How can a helical binder cover a patch of greasy β-strands while also accommodating the charged groups around it? That is the problem posed by this site on a VOC domain-containing protein from an unclassified Planctomycetota bacterium.

Target, possibly one domain of the full protein: MARFHHVGVPSKVRRDGETYLEGGKVHITDPGRHPYGFEYLRFERGSPLPKELQTMPHVAFMVESVEAALEGEKVVLPPLDATPELRVAFIMKDGVLIEVMQRR

Starting minibinder, 76 residues: SFEEERREMLRTLRFFFRNIAFFRRELRRLRRNGDGGDEEDEEQYRFAQRMLAFFMRVAALLLREFQRFEARERRR

The target's strands present Phe4, Val7, Phe38, Val59 and Val96, with charged Arg3, Lys93 and Asp94 also at the site. The binder meets them with two helices. Each round edits the template, the best design so far, and is compared with it. All structures and binding changes here are computed predictions, unconfirmed by measurement.

Round 1. What does F55W do in the binder's second helix?

Result: Predicted binding is much weaker. Phe55 rests against target Val7 and Phe38, whereas the tryptophan variant cannot be placed reliably on the target. The larger double ring may not fit that space.

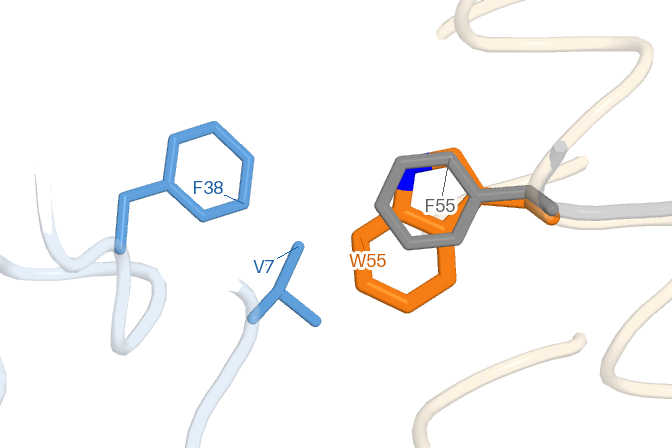
F55W beside target Val7 and Phe38, with the old side chain gray, the new one orange and target residues blue. These views use one predicted model apiece and draw its polar contacts as dashes; the text goes by what most predictions agree on, which may be fewer bonds.

Round 2. How do R28A in the first helix and F54L in the second fare together?

Result: Predicted affinity is far lower. Binder Arg28 has no lasting contact, but Phe54 spans target Val7, Pro57, His58 and Val59. The variant's binding mode is uncertain. Losing the broad ring is the likelier cause, though the edits are not separated.

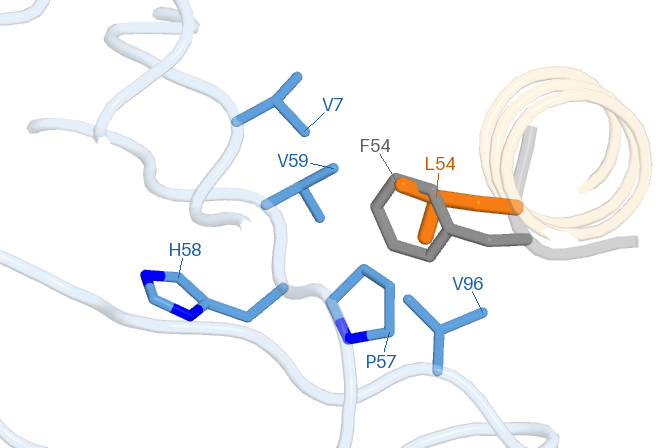
F54L with target Val7, Pro57, His58, Val59 and Val96.

Round 3. What follows from pairing F55L with L61I?

Result: The pair is predicted to be damaging. Leu55 gives up the ring's contacts with target Val7 and Phe38, while binder residue 61 shifts from Lys93 to Asp94 and Val96. Binder Phe16 also loses Val59, and Phe54 loses Val7. Leucine may lack the reach, but either edit could contribute.

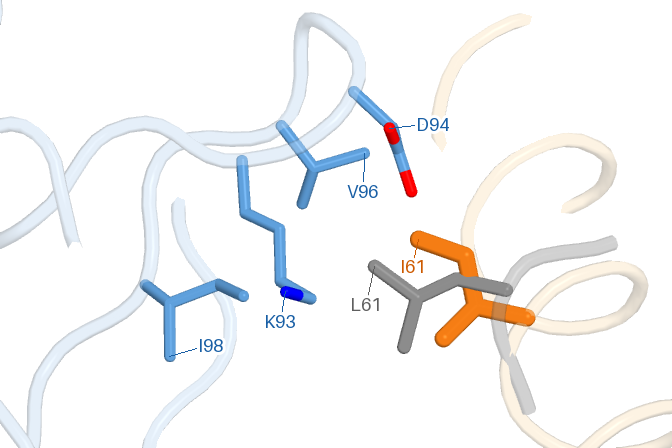
L61I with target Lys93, Asp94, Val96 and Ile98.

Round 4. What happens with F54H alone?

Result: Predicted binding is much weaker, and no dependable arrangement of the complex emerges. Histidine keeps a flat ring, but a smaller and more polar one, which probably suits the target's valines and Pro57 poorly.

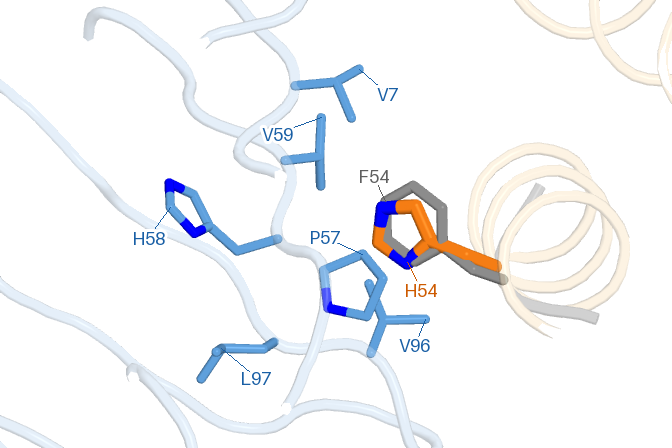
F54H with target Val7, Pro57, His58, Val59, Val96 and Leu97.

Round 5. How does the binder respond to R18I with M51F?

Result: Predicted affinity is lower. Binder Arg18 only grazes target Tyr36, while Met51 lies against Val9 and Pro57. The variant has no reliable placement. A rigid ring may fit less well than flexible methionine, although R18I could share the blame.

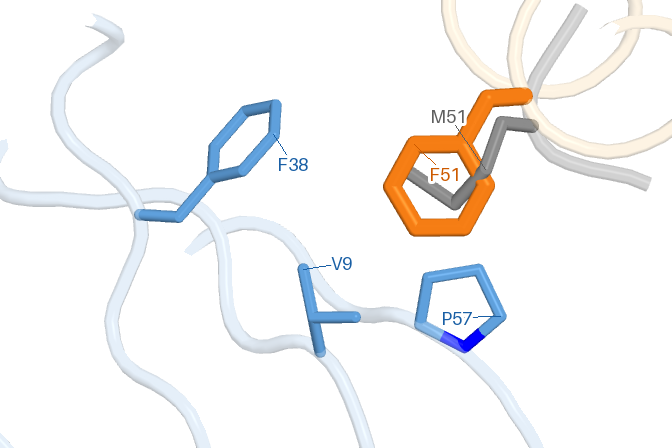
M51F with target Val9, Phe38 and Pro57.

Round 6. What is the effect of F16L and R18N, both in the first helix?

Result: Together they are predicted to be severely damaging, leaving the binder's position unresolved. Phe16 covers target Phe4, Val7 and Val59, far more than Arg18 touches, so losing its ring is the more plausible, though unisolated, cause.

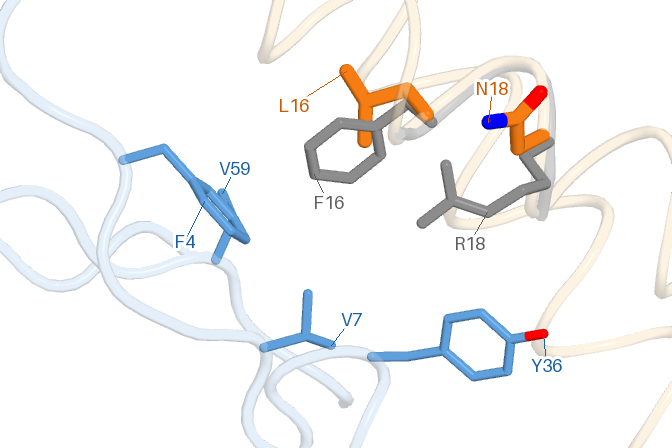
F16L and R18N with target Phe4, Val7, Tyr36 and Val59.

Round 7. What if F54Y accompanies F55W?

Result: Predicted binding is far weaker. Both original rings touch target Val7, and with both enlarged the complex cannot be modelled with confidence. F55W does comparable harm alone, so this says little about tyrosine at binder position 54.

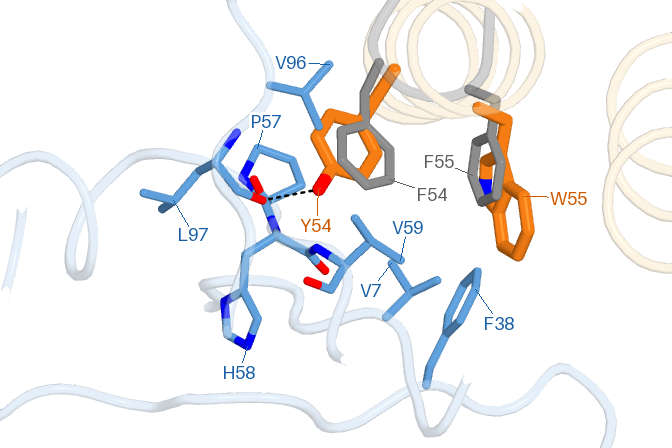
F54Y and F55W with target Val7, Phe38, Pro57, His58, Val59, Val96 and Leu97.

Round 8. What does the charge reversal R64D do in the second helix?

Result: Predicted affinity is lower. Binder Arg64 forms a salt bridge with target Asp94, which aspartate cannot make and may repel. Binder Leu61 trades Lys93 for Asp94, and Phe16 loses Val59. New contacts from binder Phe22 to Tyr36 and Phe23 to Phe38 apparently do not compensate.

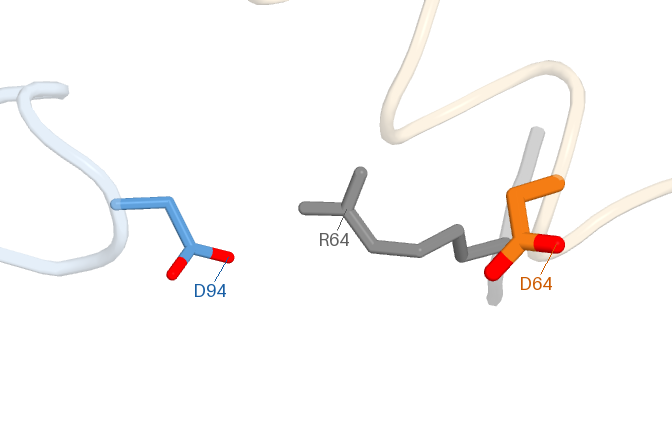
R64D with target Asp94.

Round 9. How does R57I, on the same helix, fare?

Result: Predicted binding is weaker, so the starting design remains the template. Binder Arg57 leans on target Gly95, whereas the isoleucine variant cannot be positioned confidently. A long, flexible side chain may suit this loop better than a short, branched one.

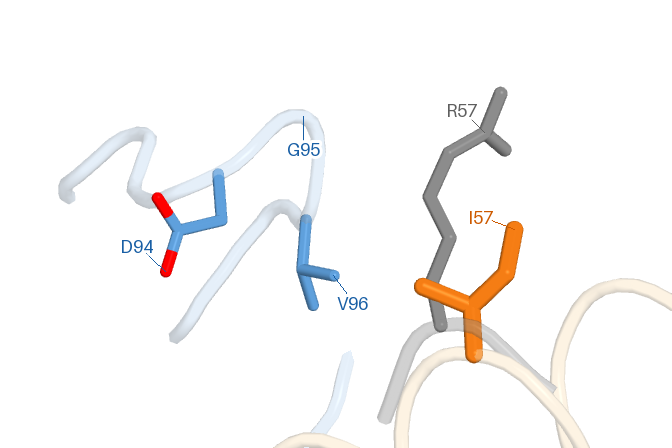
R57I with target Asp94, Gly95 and Val96.

Round 10. What comes of N19G in the first helix?

Result: Predicted binding is much stronger, and this design becomes the template. Asn19 only brushes target Phe38, and glycine makes no stable contact. Elsewhere, binder Glu8 gains a hydrogen bond to the backbone of Phe4 and Leu61 adds Asp94 and Val96, while Phe54 loses Val7 and Leu62 loses Phe61. Glycine usually destabilizes helices, but removing a polar side chain beside a nonpolar patch may let this binder settle better.

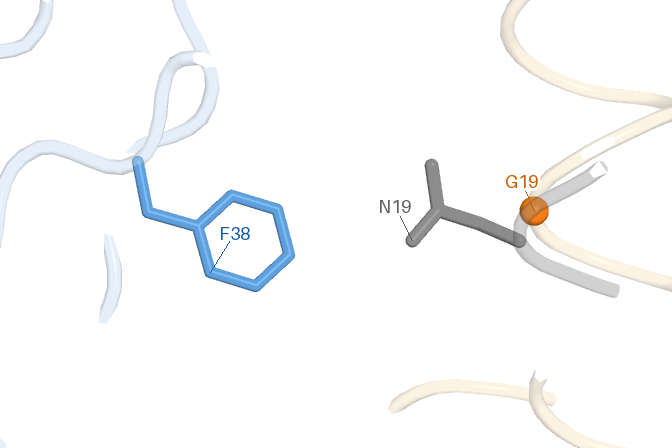
N19G with target Phe38.

Round 11. What do F22H and R50V do together?

Result: The pair is predicted to be advantageous, and both edits join the template. Binder residue 22 has no persistent contact before or after. Val50, unlike the arginine, nestles against target Pro57. This added nonpolar contact may explain the gain, but neither edit is tested alone.

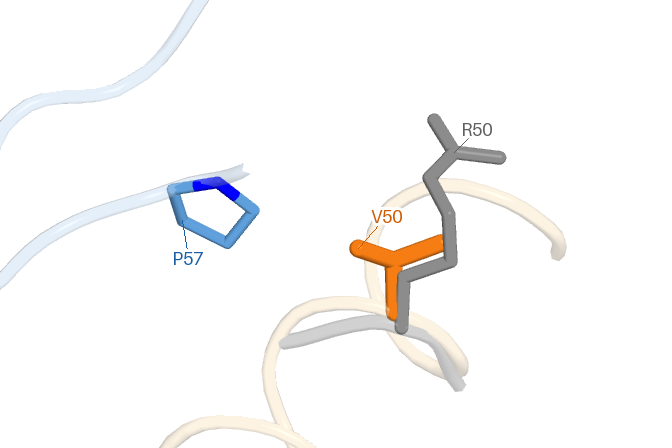
R50V with target Pro57.

Round 12. How does the template respond to F16Q?

Result: Predicted affinity is lower. Where Phe16 covers target Phe4, Val7 and Val59, glutamine merely skims Phe4. Binder Thr12 gains Phe61 and Phe54 regains Val7, yet a polar amide seems a poor substitute for the ring on this greasy surface.

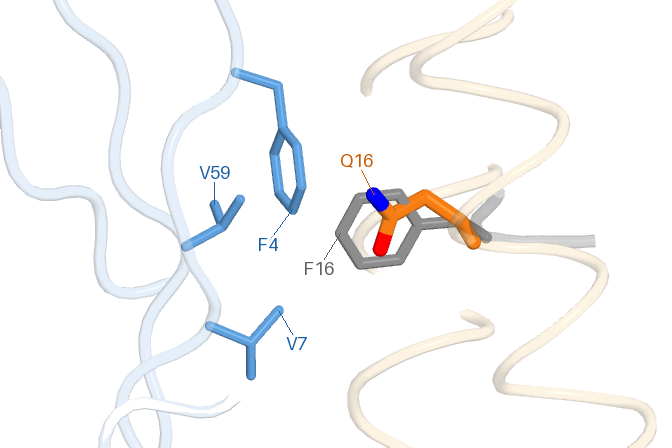
F16Q with target Phe4, Val7 and Val59.

Round 13. What does R14Q do in the first helix?

Result: Predicted binding is about the same, and the template stays. Neither side chain holds a contact with the target, which probably explains why the charge is dispensable.

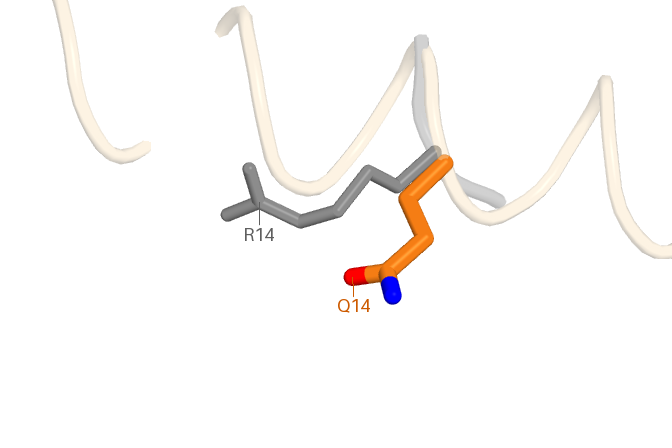
R14Q, with no target residue near enough to draw.

Round 14. What about F23V, farther along that helix?

Result: Predicted binding is weaker. Phe23 only lightly touches target Phe38, and valine has no regular contact. Binder Met51 loses Phe38 and Val58 loses Val59, though Phe54 regains Val7. The ring may support neighboring packing, or valine may suit the helix less well.

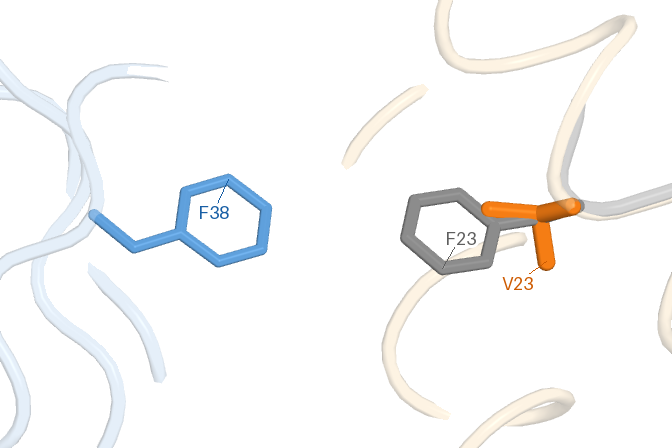
F23V with target Phe38.

Round 15. How do N33F and F55Y fare as a pair?

Result: They are predicted to be tolerated, but are not carried forward. Binder residue 33 stays clear of the target. Tyr55 makes only glancing contact with target Val7, Tyr36 and Phe38, where phenylalanine sits firmly on Val7 and Phe38. Alongside the tryptophan and leucine variants, this suggests that a single six-membered ring is the size that fits.

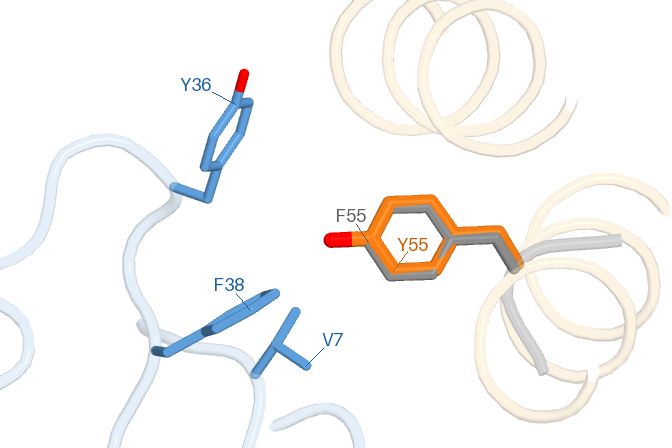
F55Y with target Val7, Tyr36 and Phe38.

Round 16. What is the effect of E8S in the first helix?

Result: Predicted affinity is essentially unchanged, and the template keeps Glu8. Serine gives up the contact with target Arg3 and the hydrogen bond to Phe4's backbone, and binder Leu61 loses Asp94. These contacts seem to add little, so that hydrogen bond is unlikely to explain the gain in round 10.

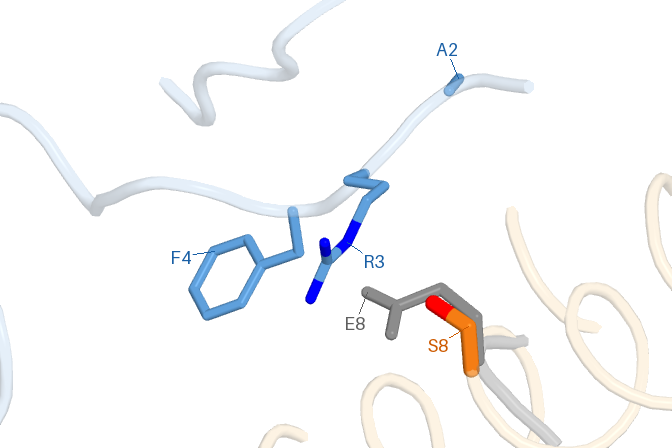
E8S with target Ala2, Arg3 and Phe4.

Round 17. What happens when N33F is combined with F66Y?

Result: Predicted binding holds level, and neither edit is kept. Neither binder position engages the target consistently, before or after. A new contact between binder Glu4 and target Met1 brings no evident benefit.

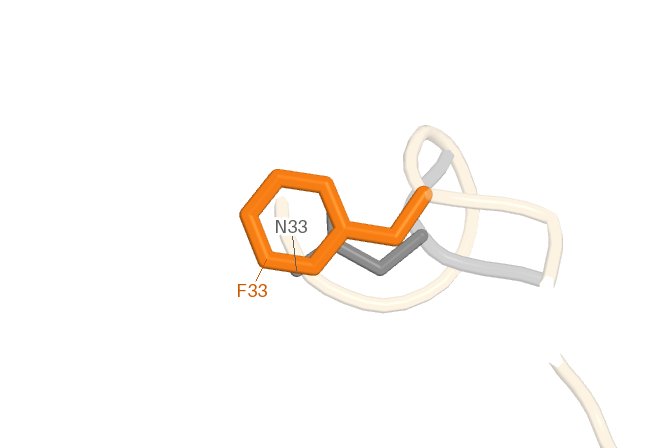
N33F, with no target residue close enough to show.

The best design is the template from round 11, carrying N19G, F22H and R50V. Its predicted binding is much stronger than the starting design's, and its interface is modelled with confidence.

Final sequence: SFEEERREMLRTLRFFFRGIAHFRRELRRLRRNGDGGDEEDEEQYRFAQVMLAFFMRVAALLLREFQRFEARERRR

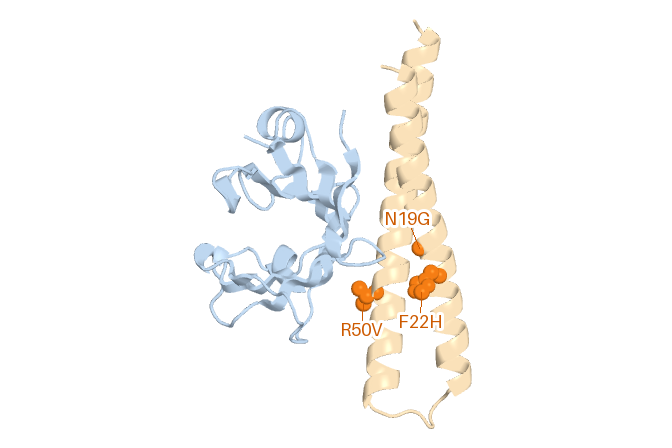
The whole final complex, with the target pale blue, the binder pale orange and side chains that differ from the start as orange spheres.

What does this target want from a binder? The predictions favor an aromatic core: Phe16 over target Phe4, Val7 and Val59, Phe54 over Pro57, His58 and Val59, and Phe55 over Val7 and Phe38, with tyrosine tolerated at 55. Binder Phe15, Phe47 and Val58 extend this nonpolar surface, though none is edited. On the evidence of paired edits, flexible Met51 and small, nonpolar Val50 suit the region around target Pro57.

Near target Phe38, the predictions favor glycine over asparagine at binder position 19 and phenylalanine over valine at 23. At the target's loop, they favor keeping Arg57 beside Gly95 and positive Arg64 opposite Asp94. Binder positions 8, 14, 33 and 66 accept the edits tried. The changes to avoid, judging by predicted binding, are smaller or more polar replacements for the core rings, tryptophan at 55, isoleucine at 57 and a negative charge facing Asp94.